Engineering an antibody Fv against a phage T4 protein

The target is the uncharacterized 12.4 kDa protein of the nrdA-td intergenic region of Enterobacteria phage T4.

Target sequence: MTNYSSVGRLCRVVNKYKSDFDVNIHRGTFWGNYVGKDAGSREAAIELFKKDFIRRIKSGEITKAHLEPLRGMRLGCTCKPKPCHGDIIAHIVNRLFKDDFQVEDLCN

Starting Fv: VH: QVQLVQSGAEVKKPGASVKVSCKAFGYVSTFDGIHWVRQAPGQGLEWVGWIIPADGRTKYAQKFQGRVTMTRDTSISTAYMELSRLRSDDTAVYYCARFRAFSTVGGFDVWGQGTMVTVSS VL: DIQMTQSPSSVSASVGDRVTIACRASQDIEKELNWYQQRPGKAPQLLIYAADKLHSGVPSRFSGSGSGTDFTLTINSLQPEDFATYYCQQDDSDPWTFGGGTKLEIK

Predicted starting complex, target first:
């Protein structure tokens, strides 16, 4: 479908102040980083988020059906070009919807 | 059109509990936050907390922690806020409001009509 | 908690006037600032999000500006329907907090 512009496009993070975006990943939605709230650094907050996000996927709290709407989407954050928890979401979405990848293949 | 419709006004005595409902009509994603905001008569707006319908996660403002419980029933597109051990200073209009996930719009773009809760002896 | 301070608490103005309302956050919130209009007896309505983005259906006489800690709502050429209470609100950090409100009254 030629007007389905997200075909073949990767999920990715953009700075919502500087670019159009599709999905709000801030607090107050399903996609917020709640476990990293009080971490001592940006890197620590992202690592806590990664561990929790993978745990929730492996446990079934977050299903492939929850993640599928993110395929090809621009995740809006305030952080870019700095790293953010959206990078973890985008990476996992892009991997989970490849043909031979399984939830069990996720590494913490 | 998206609409949030809340349950009717309540009159309660101190010490009682109240449960307010917020039913969504039209498209409201379960990934959106459903937030609760209250307004005492003649006063400003005060955030109570949120629930994420998709998984039921909640966050409450510290002053309500231990007295508020937010739940949802996704089969009828309805969120609930229950406030216990009511005091006279809980008298307020309680609003539900949506914070969108799949949109560029920030803030609360849709509000319920409000539910007046009156706590009096 | 991030405290949001609005000023003034009330303002009297005439139809056609330009009005500005200030909102200050107790810490840097980037552009995570929203503005709402509330008419008596009604729920608030979103005017501005992300400090300066006009919500759909809101007249272009409304505008927002600022980042960091200092924010402004401007109403150009005030209309009769604009007499209401205005609230700023931050959504940067839990708990989400509102300013105390600014009541805009007809002079």
């Amino acid at each position: 479908m030629t007007n389905y512009s997200s075909v073949g496009r990767l999920c990715r993070v953009v700075n919502k102040y500087k670019s159009d975006f599709d999905v709000n990943i801030h607090r107050g939605t399903f996609w917020g980083n709640y476990v990293g709230k009080d971490a001592g650094s940006r890197e620590a907050a992202i690592e806590l988020f990664k561990k929790d996000f993978i745990r929730r996927i492996k446990s079934g709290e977050i299903t492939k059906a929850h993640l599928e709407p993110l395929r090809g989407m621009r995740l809006g954050c305030t952080c870019k070009p700095k790293p953010c928890h959206g990078d973890i979401i985008a990476h996992i979405v892009n991997r989970l919807f490849k043909d031979d990848f399984q939830v069990e293949d996720l590494c913490n | 059109q998206v609409q949030l419709v809340q349950s009717g006004a309540e009159v309660k005595k101190p010490g009682a509990s109240v449960k307010v409902s917020c039913k969504a009509f039209g498209y409201v994603s379960t990934f959106d936050g459903i937030h609760w905001v209250r307004q005492a008569p003649g006063q400003g707006l005060e955030w109570v907390g949120w629930i994420i319908p998709a998984d039921g996660r909640t966050k409450y403002a510290q002053k309500f922690q231990g007295r508020v419980t937010m739940t949802r029933d996704t089969s009828i597109s309805t969120a609930y806020m229950e406030l216990s051990r009511l005091r006279s200073d809980d008298t307020a209009v309680y609003y539900c409001a949506r914070f969108r996930a799949f949109s560029t719009v920030g803030g609360f773009d849709v509000w319920g009509q409000g539910t007046m809760v009156t706590v009096s002896s | 908690d991030i405290q949001m301070t609005q000023s003034p608490s009330s303002v009297s103005a005439s139809v056609g006037d330009r009005v500005t309302i200030a909102c200050r956050a107790s810490q840097d919130i980037e552009k995570e600032l929203n503005w709402y209009q509330q008419r008596p007896g009604k729920a608030p309505q979103l005017l501005i999000y992300a400090a300066d983005k006009l919500h759909s259906g809101v007249p272009s006489r409304f505008s927002g500006s600022g980042s960091g800690t200092d924010f402004t709502l401007t109403i150009n050429s005030l209309q009769p329907e604009d007499f209401a209470t205005y609230y700023c609100q931050q959504d940067d950090s839990d708990p989400w907090t509102f300013g105390g409100g600014t009541k805009l009254e007809i002079k």

Binder residues are marked HC (heavy chain) or LC (light chain) and numbered sequentially along each chain; unmarked residues belong to the target. The site centers on the target loop from Phe21 to Tyr34, flanked by helical residues Arg56, His66, Pro69 and Leu70. The HC loops cover this region, while the LC reaches Lys16, Tyr17, Arg27 and Thr78. All structures and binding outcomes here are computed, not measured. Each candidate is built on, and compared with, the best design so far, called the incumbent.

1. With HC F31W and LC K31F, predicted association is strongly disfavored relative to the starting design, which remains the incumbent. In CDR-H1, HC Trp31 keeps the backbone hydrogen bond to Phe30 but loses the packing against target Trp31. In CDR-L1, LC Phe31 still rests on Tyr17 but no longer hydrogen-bonds to it. Either loss could contribute.

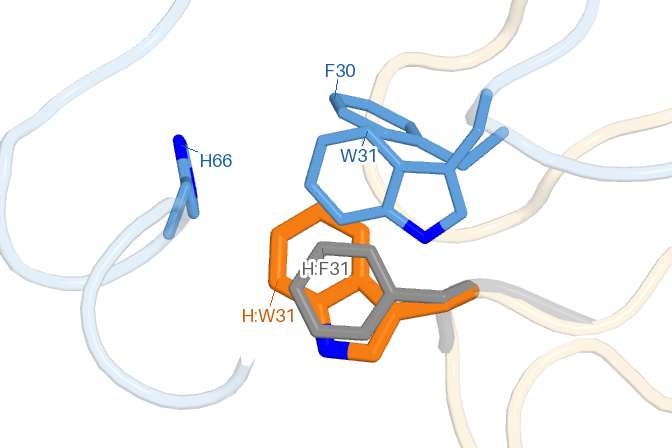
HC F31W beside target Phe30, Trp31 and His66, with the old side chain gray, the new one orange and target residues blue. The close-ups each come from a single predicted structure, whose polar contacts are dashed; the description keeps to bonds found in a majority of the models.

2. The HC A101K, LC D92K variant is predicted to bind far less strongly than the incumbent. Originally, HC Ala101 in CDR-H3 pairs with the Asn24 backbone and touches Thr29, while LC Asp92 makes a backbone hydrogen bond to Arg27. The variant cannot be placed reliably on the target, so crowding or repulsion by the lysines is only conjecture.

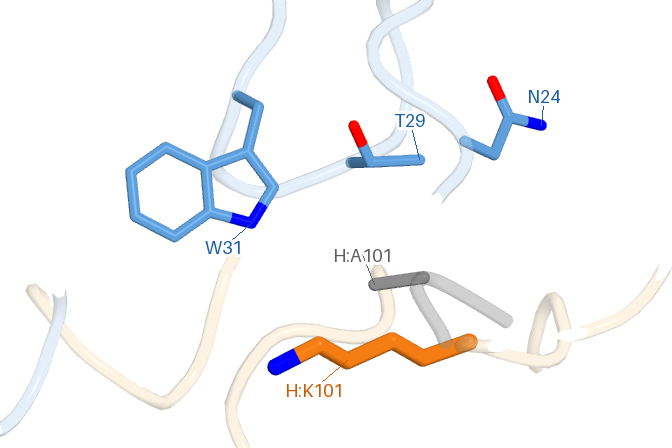
HC A101K with target Asn24, Thr29 and Trp31.

3. A candidate carrying HC R57Q, HC R100H and LC E30H is expected to associate less readily than the incumbent. HC Gln57 retains Tyr34 but gives up contact with Arg56 and a hydrogen bond to the Phe30 backbone. LC His30 loses the bond to Thr78, and HC position 100 stays peripheral. These losses may outweigh any relief of repulsion from Arg56.

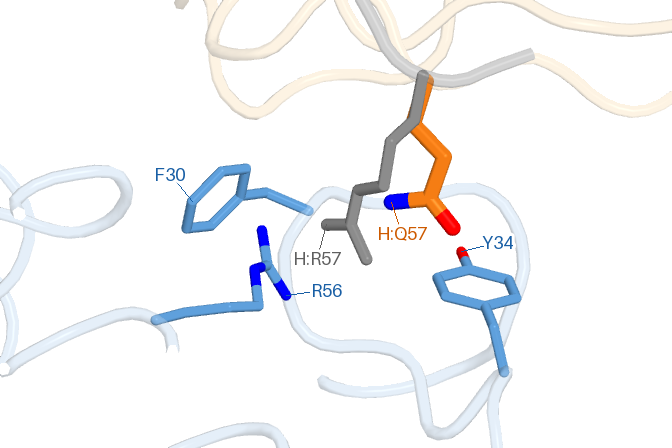
HC R57Q with target Phe30, Tyr34 and Arg56.

4. For HC F99Y alone, modelled association is on par with the incumbent, which stays. This CDR-H3 ring still covers Gly28 and Thr29 but leaves Asn24. Elsewhere, LC Asp94 gains a salt bridge to Arg27, without evident net benefit.

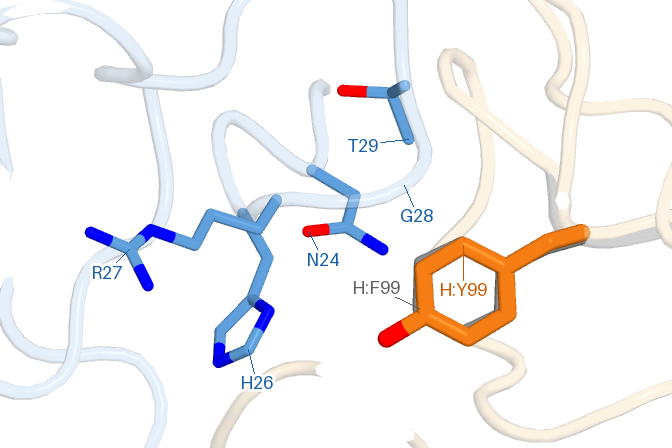
HC F99Y with target Asn24 and His26 through Thr29.

5. The HC R57L, HC A101N variant is computed to bind much more weakly than the incumbent. HC Leu57 keeps only its Tyr34 contact, while HC Asn101 preserves the contacts of alanine. Backbone bonds from HC Gly33 to Gly28 and from HC Ser103 to Asp22 disappear, suggesting that the binder sits less snugly along the target loop.

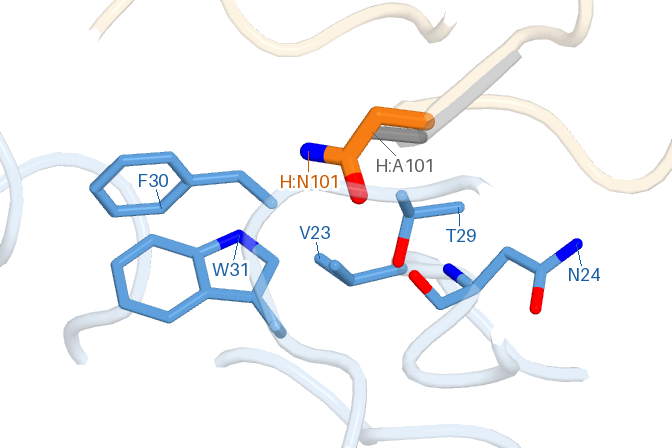
HC A101N with target Val23, Asn24, Thr29, Phe30 and Trp31.

6. Combining HC F99Y, LC D91E and LC D94E gives a candidate predicted to associate slightly more readily, and it becomes the incumbent. HC Tyr99 now hydrogen-bonds to Asn24 and adds packing on His26. In CDR-L3, LC Glu91 gains a backbone hydrogen bond to His26, and LC Glu94 lies against Arg27. The longer acids may help seat this region, although the gain belongs to the combination.

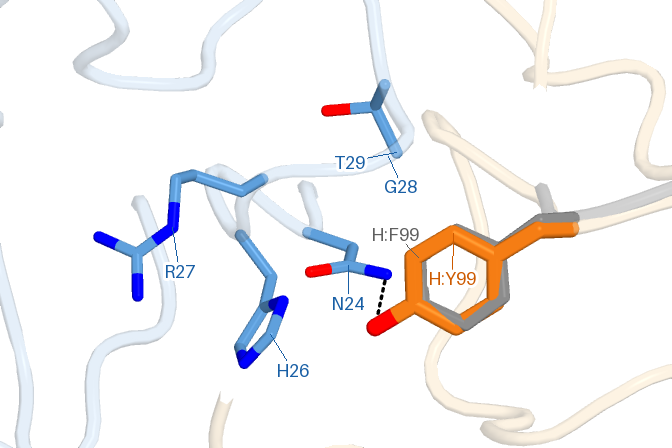
HC F99Y beside target Asn24, His26, Arg27, Gly28 and Thr29.

7. With HC V28I and HC T104S, computed association is favored over the incumbent, and both changes are carried forward. Neither side chain at HC position 28 makes a lasting target contact, and HC Ser104 meets Phe21 as threonine did. Nearby packing shifts, with HC Ile52 reaching Gly28, but the contacts do not clearly explain the gain.

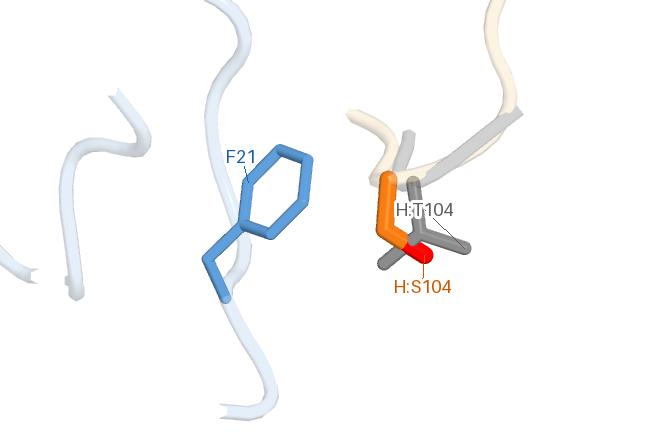
HC T104S with target Phe21.

8. The HC R100T, HC S104Y variant is predicted to bind far less strongly than the incumbent. HC Thr100 preserves the backbone bond to Asn24, but HC Tyr104 only grazes Phe21, and HC Phe102 loses target Trp31 and Leu70. The pair may distort CDR-H3, drawing its phenylalanine partly off a hydrophobic patch.

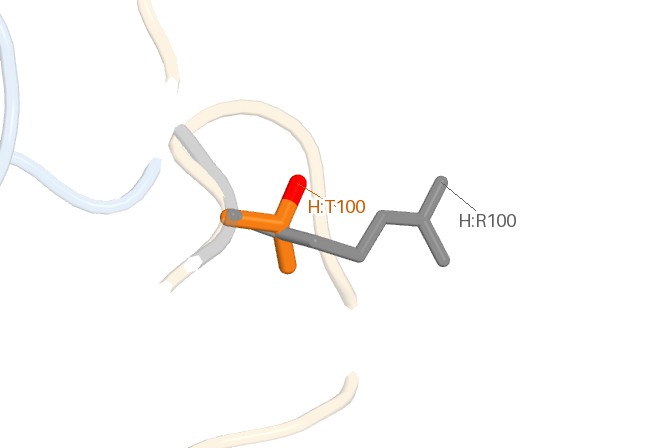
HC R100T, with no target residue near enough to draw.

9. A candidate with LC E30Y and LC E94Q is expected to associate less readily than the incumbent. LC Tyr30 contacts Tyr17 just as glutamate did, and LC Gln94 gains a hydrogen bond to the Arg27 backbone. These contacts do not explain the decline; removing negative charge near Lys16 and Arg27 is one possible cause.

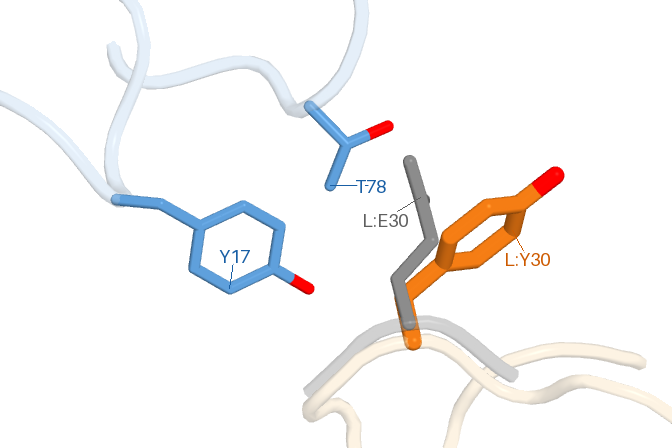
LC E30Y with target Tyr17 and Thr78.

10. For the reversion LC E94D, modelled association matches that of the incumbent, so glutamate stays. Aspartate forms a salt bridge with Arg27, which the glutamate only brushes in this incumbent. Surface salt bridges often yield little, because both charges must shed water to pair.

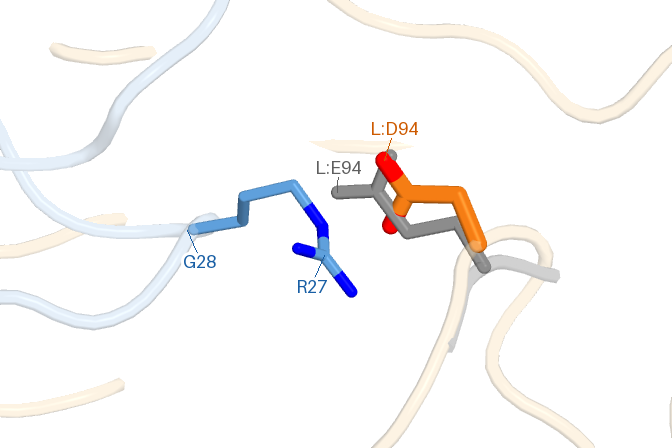
LC E94D with target Arg27 and Gly28.

11. The HC A54L variant is predicted to bind slightly more strongly and becomes the incumbent. In CDR-H2, alanine touches only Phe30, whereas leucine spans Phe30 and His66. This single change plausibly works by burying more nonpolar surface against the two rings.

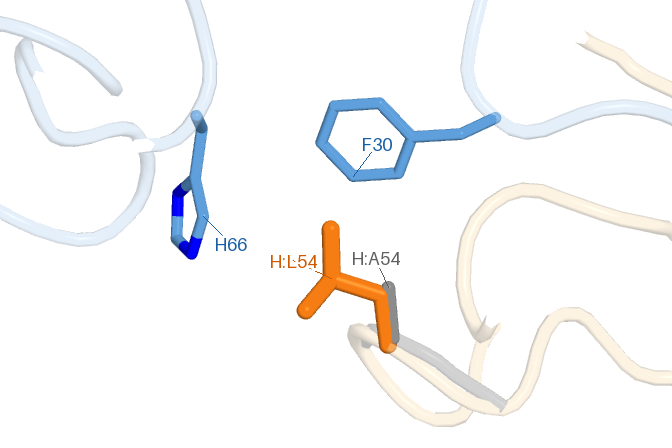
HC A54L with target Phe30 and His66.

12. A candidate bearing HC F31I, HC S104I and LC E94Y is computed to associate far less readily than the incumbent. The changes replace a ring lying against target Phe30, Trp31 and His66, a small residue beside Phe21, and an acid now paired with Arg27. No dependable complex emerges, so the cause cannot be traced.

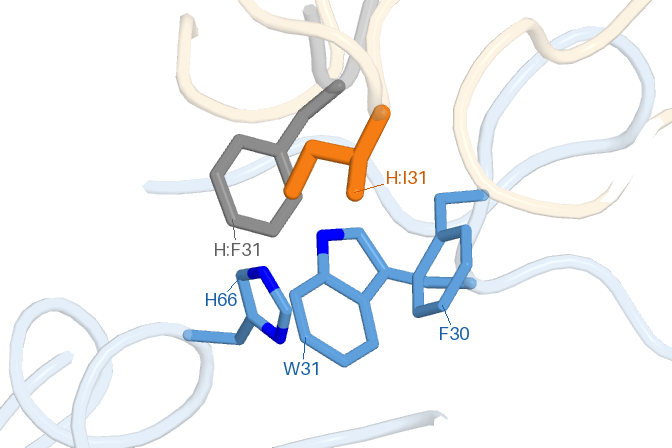
HC F31I with target Phe30, Trp31 and His66.

13. With HC G33L and HC K59E, predicted association is strongly disfavored relative to the incumbent. HC Glu59 replaces like-charge encounters with salt bridges to Arg27 and Lys37, and HC Leu33 packs along Gly28 to Phe30. However, the backbone bonds from HC position 33 to Gly28 and from HC Phe31 to Phe30 both vanish. Leucine probably wedges the backbones apart where glycine allows close approach.

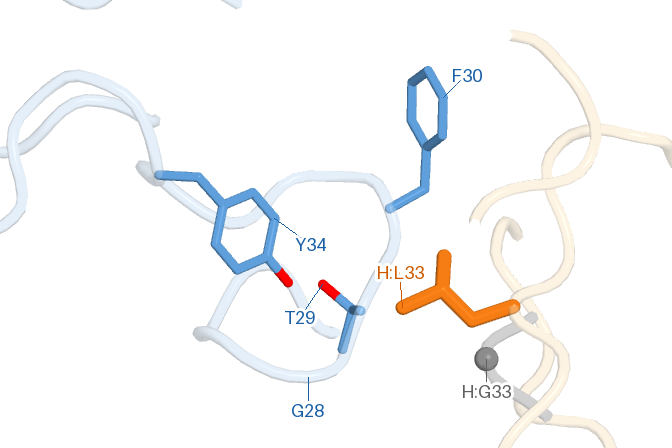
HC G33L with target Gly28, Thr29, Phe30 and Tyr34.

14. The HC F31N, HC I52M, HC Y99N variant is expected to bind less strongly than the incumbent. HC Asn31 gains a hydrogen bond to target Trp31 but loses His66, while HC Met52 reproduces the isoleucine contacts. HC Asn99 no longer reaches Asn24 or His26, and HC Gly33 loses its backbone bond. Small amides seem to replace the two rings poorly.

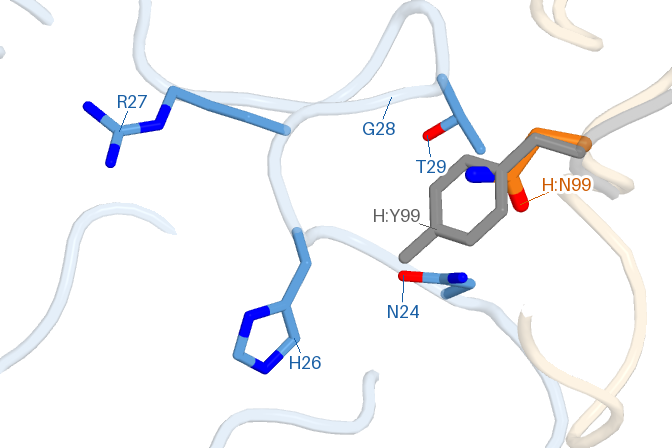
HC Y99N with target Asn24 and His26 through Thr29.

15. Together, HC W50I, HC A101L and HC F102G give a candidate predicted to associate far less readily than the incumbent. HC Ile50 loses Tyr34, while HC Leu101 adds Val23. HC Gly102 abandons the packing against target Val23, Trp31, Pro69 and Leu70. Uncovering this hydrophobic patch is a likely cost, though that change is not tested alone.

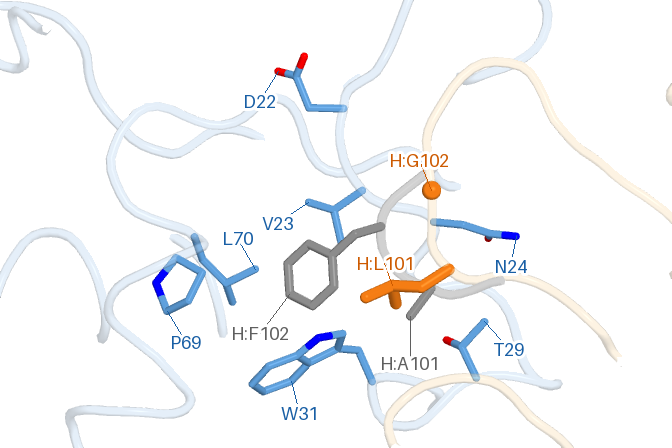
HC A101L and HC F102G with target Asp22, Val23, Asn24, Thr29, Trp31, Pro69 and Leu70.

16. For HC Y99F, computed association is on par with the incumbent, and tyrosine is retained. Phenylalanine loses the hydrogen bonds to Asn24 and His26 but still packs against both, as well as Gly28 and Thr29. As with candidate 4, the hydroxyl appears to add little to what the ring provides.

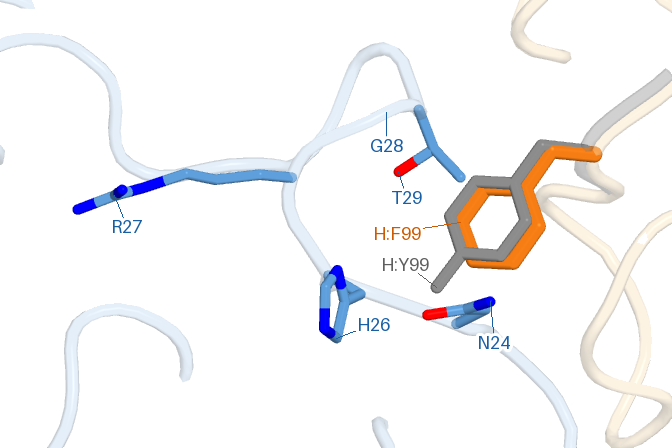
HC Y99F with target Asn24 and His26 through Thr29.

The best design is candidate 11, which carries HC V28I, A54L, F99Y and T104S together with LC D91E and D94E. Its interface is modelled with confidence, and it is predicted to bind far more strongly than the starting Fv.

Final Fv: VH: QVQLVQSGAEVKKPGASVKVSCKAFGYISTFDGIHWVRQAPGQGLEWVGWIIPLDGRTKYAQKFQGRVTMTRDTSISTAYMELSRLRSDDTAVYYCARYRAFSSVGGFDVWGQGTMVTVSS VL: DIQMTQSPSSVSASVGDRVTIACRASQDIEKELNWYQQRPGKAPQLLIYAADKLHSGVPSRFSGSGSGTDFTLTINSLQPEDFATYYCQQEDSEPWTFGGGTKLEIK

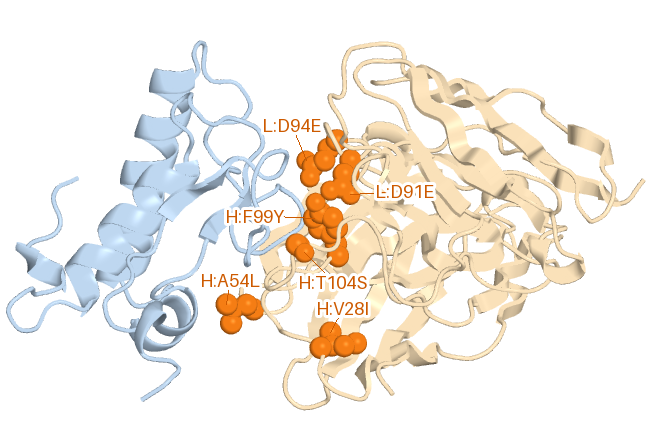
The final complex, with the target pale blue, the binder pale orange and side chains that differ from the start as orange spheres.

The predictions favor a binder that follows the target loop closely, with backbone bonds from HC positions 31, 33, 101 and 103 to Phe30, Gly28, Asn24 and Asp22, respectively. Small residues accompany this fit: HC Gly33, HC Ala101 and HC Ser104. Around them, the favored packing comes from HC Phe31 and HC Leu54 on Phe30 and His66, HC Trp50 on Tyr34, HC Phe102 on the hydrophobic patch, and either phenylalanine or tyrosine at HC position 99. The preferred LC is acidic toward Lys16 and Arg27, with aspartate and glutamate serving about equally at LC position 94.

The predictions argue against bulk at the small positions, removal of the aromatic rings and loss of the LC acids, although these warnings rest on candidates with several changes. Added salt bridges do not rescue a candidate that loses backbone pairing, so the favored course is to preserve that pairing and extend nonpolar contact where there is room.